# Fitting a helical minibinder to RimM

How can a small helical protein cover an oily patch while accommodating the polar groups around it? That is the problem at this site on ribosome maturation factor RimM from Schleiferia thermophila, where leucine, valine, proline and aromatic side chains lie among amides and charges.

Target sequence: MSKSKLIPFGKIIKPHGLNGHVVFKLYNDNLDISNLDHLFIDIGADTLPFLIEYIQTLPKGFKIKFEEFSKLEDTTDIIGREAFLREHDYNRLLQESGVEEIPILEYAAFIENENQPFGKVVSVLENKYQNVIEIAHNSGAQVLVPWVEPFIVSIDHSNKKIIFRLPEGLLDMYLGKKIIGS

Starting binder: SSLEEKQLEILEKLIALYEKIGPDPGKAEEFRRRKDEIVRMIEEKKDPDDIAKKMADLPASIVEALFERQ

In silico complex, binder last:
């Protein structure tokens, strides 16, 4: 059974007032979340959907009222928790907001099951059908990875990491100059 | 475009990898023919949407083949 990929996009900071509102901190402040109608919250073992009644801008962050919350006590279990959107909703939000920032820029790039990064994401080139991730390898070489699901194990937005599973030998082809076969 | 140039570089590396480690020489030949077709479409200035779609489809096919046989 497949599950939609969830993208972290902010955090529930603290209660706001006595009527079930919370202060929300958006990771990418350029996103326009004013029309958002739901989000997912990590409540430990699960990440569950919550319906948004309205969002109001504050000097530092946003005030969010969830449809099911009416009093302070209702907010207790979500304070300090990370909030997520489904990937397609997050991508739509980026596009509608006119944001040109790439959500993985400057992320440390890892190979699955390795505890040291091999490089850093320096660019993502996009079109309707394919994105290409440009990685500056620790050696200084440029590595190009097409954004295809088998290559990407996970993206940890909180720690700014992207974890790849690449076929054996692919990375080596970028690291060694192609001398033969031209 | 810069994206097209990088996509072609990616395709060459993926195809070369499959030629080296892939189990099926016939698939390797097919992947290279498909890249050559894309290059020809670019040179002949065919529909950019059709080119972009083929540019995306080919790496997906090669990646699937590489992971099925590792």
């Amino acid at each position: 059974m497949s599950k939609s990929k969830l993208i972290p996009f902010g955090k529930i900071i603290k209660p706001h007032g006595l009527n079930g509102h919370v202060v929300f901190k958006l990771y990418n402040d350029n996103l326009d979340i004013s029309n958002l109608d739901h989000l997912f919250i990590d409540i430990g073992a699960d990440t569950l959907p919550f319906l948004i009644e309205y969002i109001q801008t504050l000097p530092k962050g946003f005030k969010i009222k969830f449809e099911e919350f009416s009093k302070l006590e209702d907010t207790t279990d979500i304070i300090g928790r990370e909030a997520f959107l489904r990937e397609h909703d997050y991508n739509r939000l980026l596009q509608e907001s006119g944001v040109e920032e790439i959500p993985i820029l400057e992320y440390a790039a890892f190979i699955e099951n390795e505890n040291q990064p091999f490089g850093k994401v320096v660019s993502v080139l996009e079109n309707k059908y394919q994105n290409v991730i440009e990685i500056a390898h620790n050696s200084g070489a440029q590595v190009l990875v097409p954004w295809v699901e088998p290559f990407i194990v996970s993206i940890d937005h909180s720690n700014k990491k992207i974890i790849f599973r690449l076929p054996e030998g692919l990375l080596d082809m970028y690291l060694g100059k192609k001398i033969i076969g031209s | 475009s810069s994206l097209e140039e990088k996509q072609l570089e990616i395709l060459e590396k993926l195809i070369a990898l499959y030629e080296k480690i892939g189990p099926d020489p016939g698939k390797a030949e097919e992947f290279r023919r498909r890249k050559d077709e894309i290059v020809r479409m670019i040179e002949e200035k065919k529909d950019p949407d059709d080119i972009a779609k083929k540019m995306a489809d080919l790496p997906a096919s090669i990646v699937e083949a590489l992971f099925e046989r590792q």

The binder has 70 residues and meets the target with helices 1 and 3. Every residue numbered above 100 below belongs to the target, and all others to the binder. Nothing here is measured: structures and effects on binding are all predictions. Each design is built on the running best, initially the starting binder, and compared with it.

## 1. K53P and A56I

K53 and A56, in helix 3, rest against the target's Y129. What happens with proline and isoleucine in their places?

Result: The design ranks far worse. Neither new residue keeps a steady target contact, and the binder adopts a different pose. Proline lacks the backbone NH that helices rely on, and isoleucine needs more room than alanine, so either could be responsible.

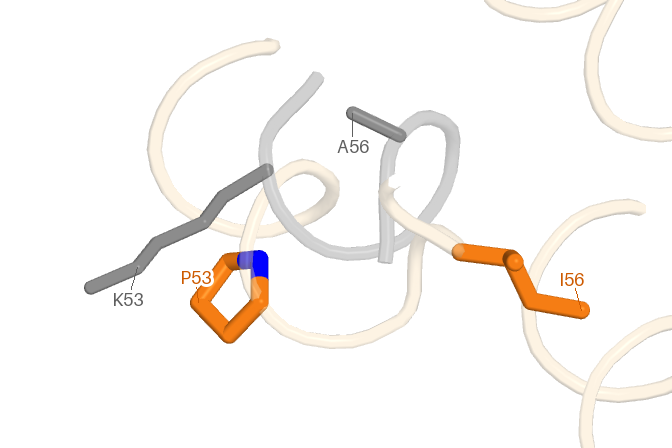
A56I and K53P, with the old binder laid onto the new pose, old side chains gray and new ones orange; target residues, blue in these close-ups, are too distant to be drawn. Dashes in these pictures mark polar contacts in a single prediction; only those that persist from model to model count as bonds in the text.

## 2. L3A and E12V

In helix 1, L3 nestles against L125, N127 and V132, while E12 has no steady target partner. How do alanine and valine fare?

Result: This pair ranks far worse, and no reliable pose emerges. Shortening L3 may remove a hydrophobic anchor, though valine could also weaken the helix.

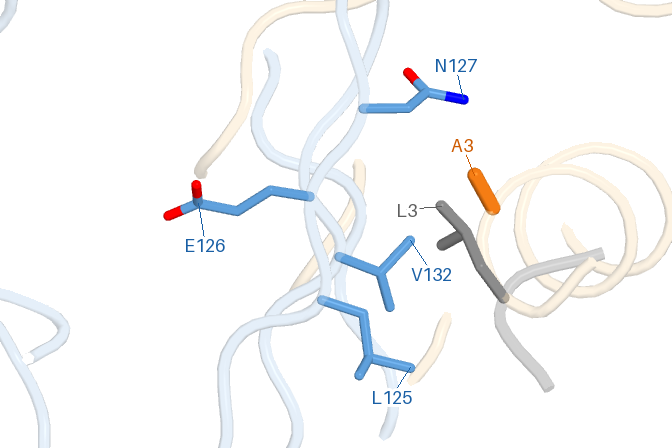
L3A, laid onto the earlier design's pose, beside L125, E126, N127 and V132.

## 3. I10L and L14I

Does it matter if two hydrophobic residues in helix 1 trade isomers?

Result: The exchange ranks worse. L10 keeps the contacts with V132, L144 and P146 and adds V145, but I14 loses L170 and only grazes F151. Branching closer to the backbone may fit poorly at position 14, although neither replacement is tested alone.

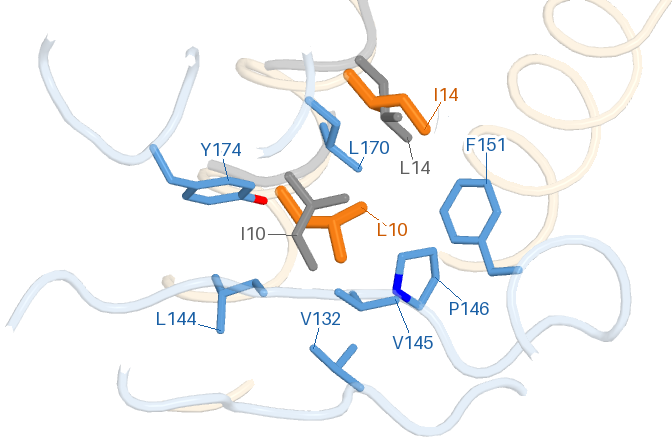
I10L and L14I near V132, L144, P146, F151 and L170.

## 4. L3I and E9N

What if L3 becomes isoleucine while E9, lying against L144, becomes the shorter, neutral asparagine?

Result: The design ranks far worse. I3 misses V132, and N9 leaves L144, just brushing Y174. The pose shifts, and D49 in helix 3 loses its hydrogen bond and packing with Y129, so the disturbance extends beyond the replaced residues.

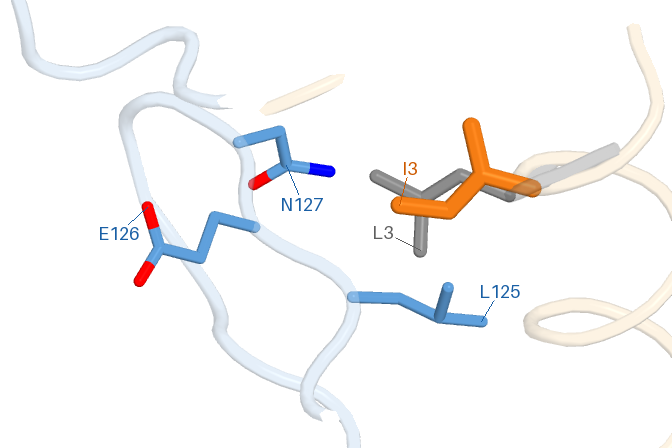
L3I beside L125, E126 and N127, with the old binder laid onto the new pose.

## 5. K13I and M55F

K13 lies across M173 and Y174, while M55 in helix 3 skims Q130. What do isoleucine and phenylalanine bring?

Result: The ranking is about the same. I13 keeps both partners and adds K177, and F55 still only skims Q130. Meanwhile L3 loses V132 and L14 loses L170, perhaps offsetting any gain.

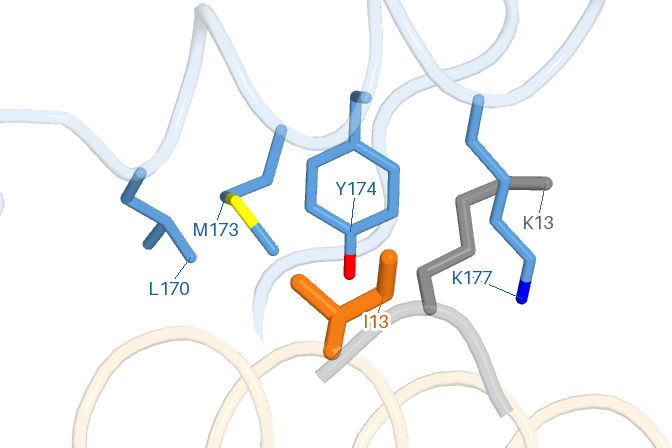
K13I among L170, M173, Y174 and K177.

## 6. E9I and I21K

What happens when helix 1 gives up a charge at position 9 and acquires one at 21?

Result: The design ranks better and becomes the running best, carrying both replacements forward. I9 contacts L144 as glutamate did, and K21, like isoleucine, only grazes E168. The partners are unchanged, but the chemistry plausibly suits them better: hydrocarbon beside leucine, positive charge near glutamate.

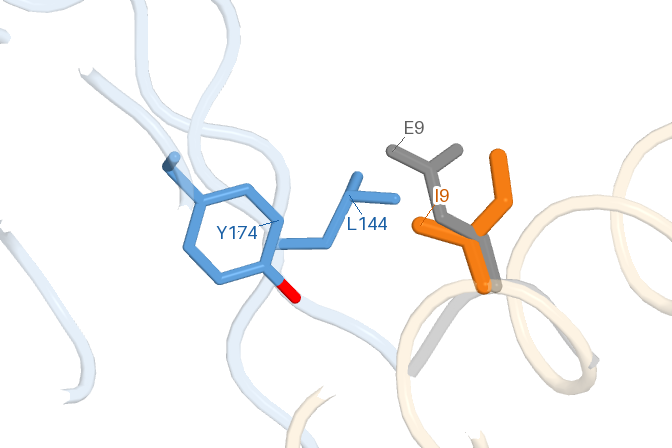
E9I beside L144 and Y174.

## 7. L17I and A56T

L17 sits among P167, G169, L170 and M173, and A56 now touches Y129 and Q130. How do these spots respond to side chains branched at the first carbon?

Result: They leave the design ranking far worse. I17 loses G169, T56 loses Q130, and L14 slips off L170. K13 gains L170 and K21 forms a salt bridge with E168, apparently without making up for the altered packing.

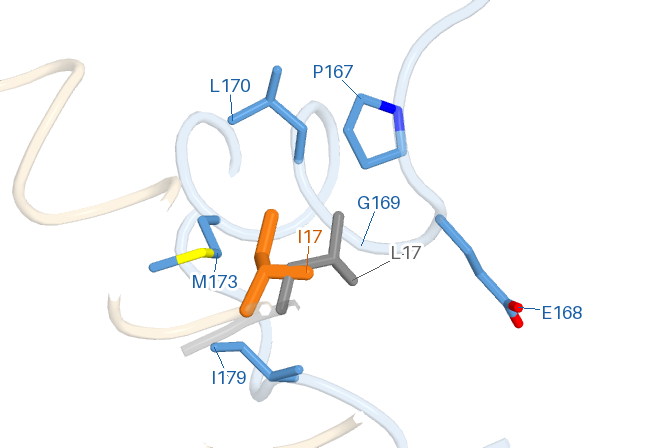
L17I near P167, G169, L170 and M173.

## 8. S2I and F67M

S2 brushes L125, while F67 in helix 3 lies against P150, F151 and P167. What follows from isoleucine and methionine here?

Result: This design ranks worse. I2 remains peripheral, and M67 trades P150 for R165. A flexible chain may cover the proline less well than a flat ring, but the pair leaves the cause open.

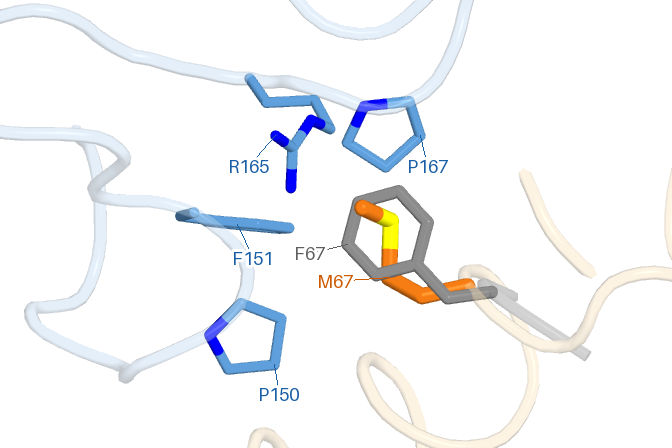
F67M near P150, F151, R165 and P167, with the old binder laid onto the new pose.

## 9. I10Q and L17V

Along helix 1, what is the effect of making position 10 polar and position 17 smaller?

Result: The combination ranks far worse. Q10 retains only P146, V17 retains only L170, and L3 loses E126 and V132. K21 gains a salt bridge to E168, but the lost hydrophobic cover probably matters more.

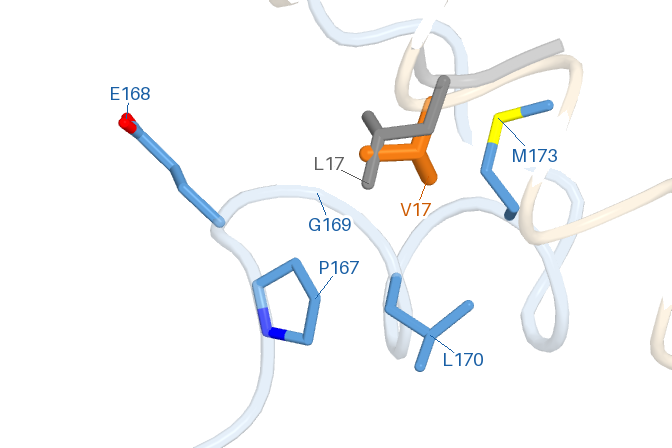
L17V near P167, G169, L170 and M173.

## 10. L14F and K20I

L14 touches L170, and K20 is at the fringe near I179 and S182. What changes with an aromatic ring at 14 and isoleucine at 20?

Result: The ranking hardly moves. F14 adds P146 and F151, I20 settles against I179, and K21 gains contact with E168 and a hydrogen bond to the backbone of I180. L3 loses E126. The contacts do not explain why this broader interface earns nothing.

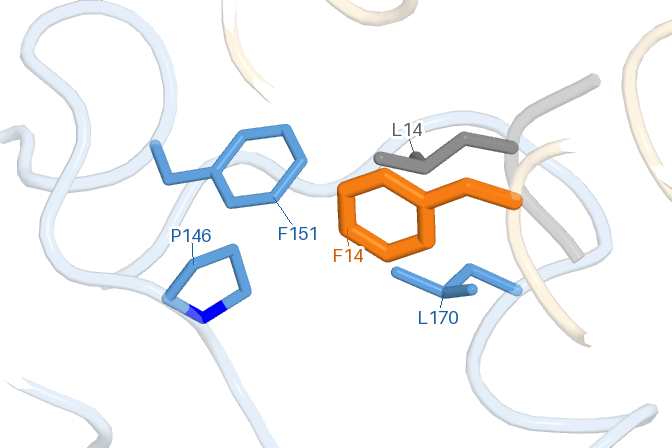
L14F with P146, F151 and L170.

## 11. L14Y and A60E

Now position 14 takes tyrosine, and A60, which has no steady target contact, takes glutamate. How does this compare?

Result: It ranks worse. Y14 reaches the same partners as phenylalanine did, E60 meets V148, and K13 hydrogen-bonds to the backbone of M173. Placing a hydroxyl or a carboxylate against nonpolar surface may cost more in lost hydration than these contacts return.

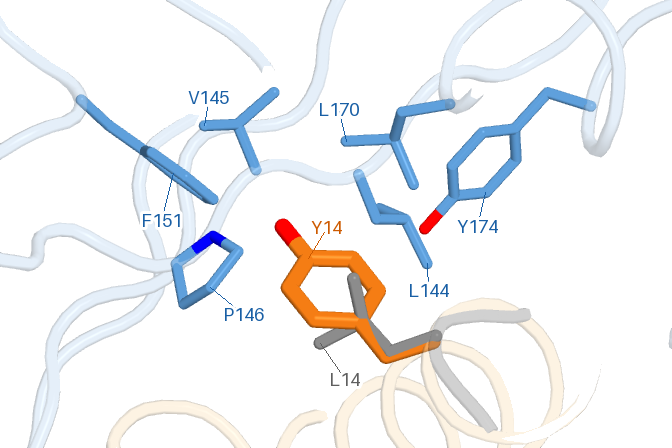
L14Y near P146, F151 and L170, with the old binder laid onto the new pose.

## 12. P59I and A60N

In helix 3, P59 only brushes Q130. What happens with isoleucine there and asparagine next door?

Result: The design ranks better, and both replacements enter the running best. I59 fits against Q130 and P146, while N60 hydrogen-bonds to Q130. Added packing, a matched amide and the removal of a helical proline could each contribute.

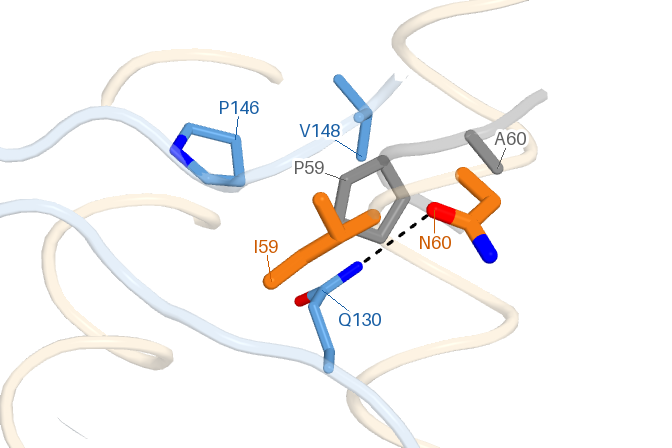
P59I and A60N with Q130, P146 and V148.

## 13. K13I and A56I

How do these earlier replacements, one in each contacting helix, behave together?

Result: They rank worse. Both isoleucines keep their predecessors' partners, but L14 loses L170 and N60 loses its hydrogen bond to Q130. Since K13I appeared in a neutral pair, bulk at 56 is the likelier cause, though the background has changed.

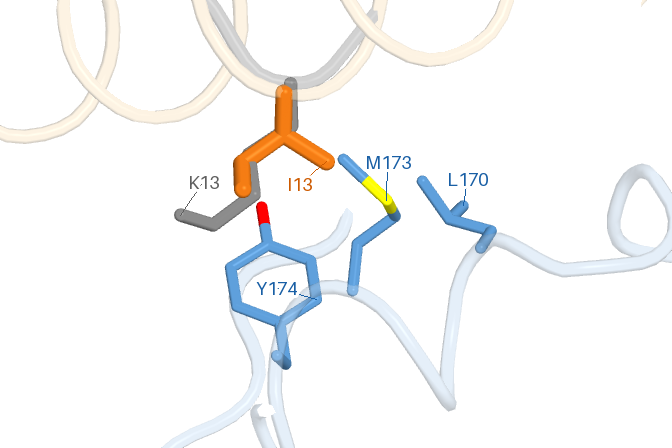
K13I with L170, M173 and Y174.

## 14. A16K and K53Q

What if helix 1 gains a lysine near M173 while helix 3 exchanges one for glutamine?

Result: The design ranks about level with the running best. K16 makes fuller contact with M173 than alanine did, and Q53 still rests on Y129. Position 53 apparently does not need a positive charge.

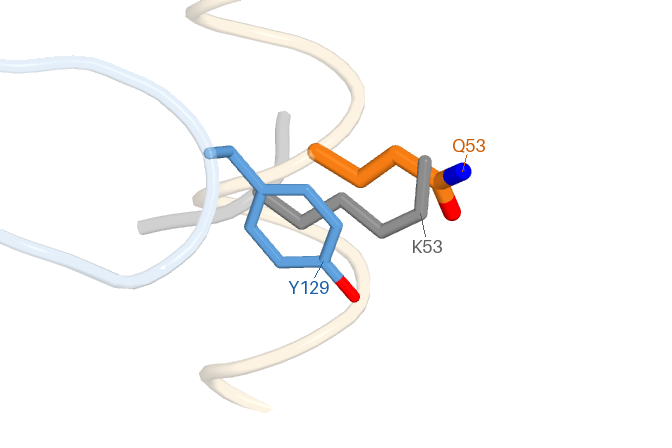
K53Q beside Y129.

## 15. L3I and K53I

What does isoleucine do at position 3 and, against Y129, at position 53?

Result: The rank is essentially unchanged. I3 keeps L125, E126, N127 and V132, and I53 keeps Y129. Isoleucine can therefore serve at position 3, suggesting that design 4 suffered from E9N or from its different context.

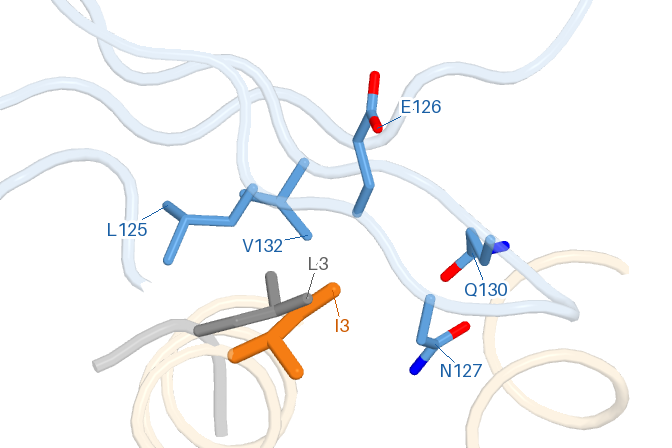
L3I among L125, E126, N127 and V132.

## 16. K20E and F67M

K20 now touches I179 and hydrogen-bonds to its backbone. What comes of reversing that charge while putting methionine at 67?

Result: The design ranks about the same. E20 loses the hydrogen bond but stays against I179. M67 keeps all of phenylalanine's partners, this time including P150, and adds R165. Neither the bond nor the ring seems essential here.

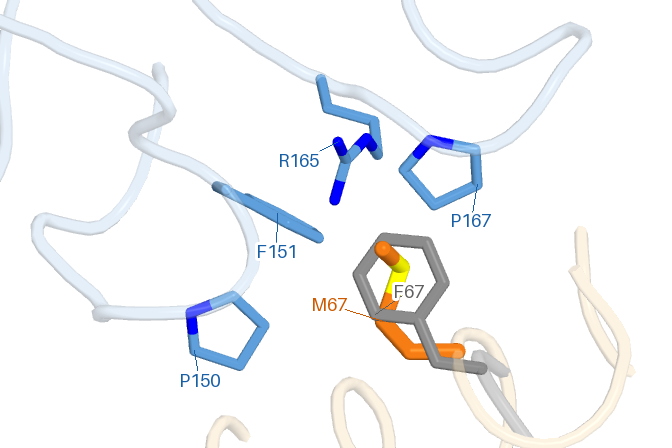
F67M with P150, F151, R165 and P167.

## 17. K13P and F67M

And if methionine at 67 is paired with proline at 13, within helix 1?

Result: This pairing ranks worse. M67 has the same partners as in design 16, which points toward the proline. P13 exchanges Y174 for L170, and K6 loses L125, consistent with a distorted helix.

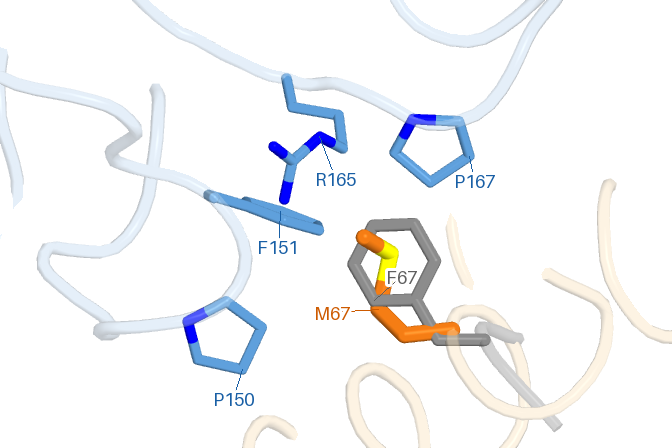
F67M beside P150, F151, R165 and P167.

## 18. K53L and I59D

How does helix 3 respond to leucine at 53 and aspartate at 59?

Result: The design ranks far worse. L53 keeps Y129, but D59 loses P146, and the hydrogen bond from N60 to Q130 disappears. Given that position 53 tolerates glutamine and isoleucine, the likely culprit is a short, charged side chain where a hydrophobic one sat.

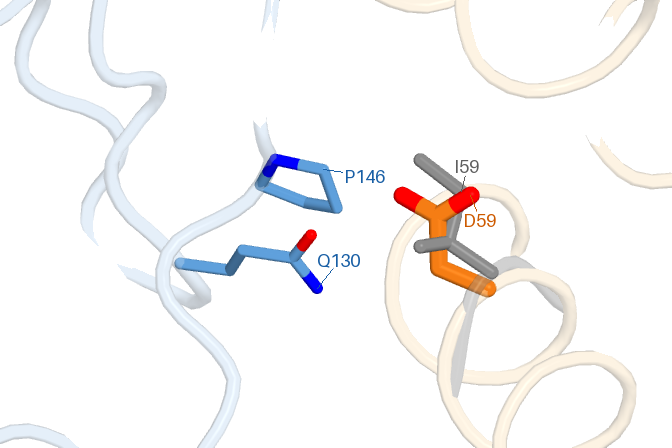
I59D near Q130 and P146, with the old binder laid onto the new pose.

## What RimM asks of a binder

The overall best is design 12, carrying E9I, I21K, P59I and A60N. It ranks far better than the start, with a confidently predicted interface.

Final binder: SSLEEKQLIILEKLIALYEKKGPDPGKAEEFRRRKDEIVRMIEEKKDPDDIAKKMADLINSIVEALFERQ

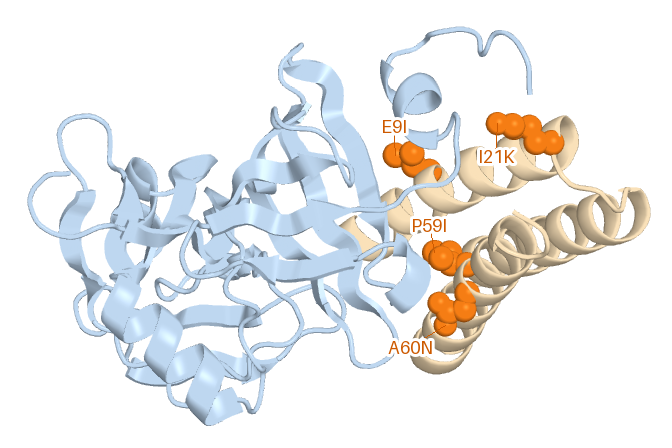
The final complex, with the target pale blue, the binder pale orange and side chains that differ from the start as orange spheres.

Along helix 1, the predictions favor a hydrophobic stripe: leucine or isoleucine at 3 against L125 and V132, isoleucines at 9 and 10 over L144, leucine or phenylalanine at 14 against L170, and leucine at 17 between P167 and M173. At the edge, K21 pairs with E168 in the final model.

In helix 3, they favor small alanine at 56, hydrophobic I59 against P146, and N60 hydrogen-bonding to Q130. V63, L66 and F67 cover the patch around P150, F151 and P167, while D49 engages K128 and Y129; of these binder residues only F67 is varied, and methionine can sometimes stand in. Positions 20 and 53 accept varied chemistry.

The predictions disfavor proline at 13 or 53, shorter side chains at 3 or 17, branched ones at 56, and polar or charged groups at 10, 14 or 59. Because replacements come in pairs, these preferences remain inferences, and extra contacts alone do not promise stronger predicted binding.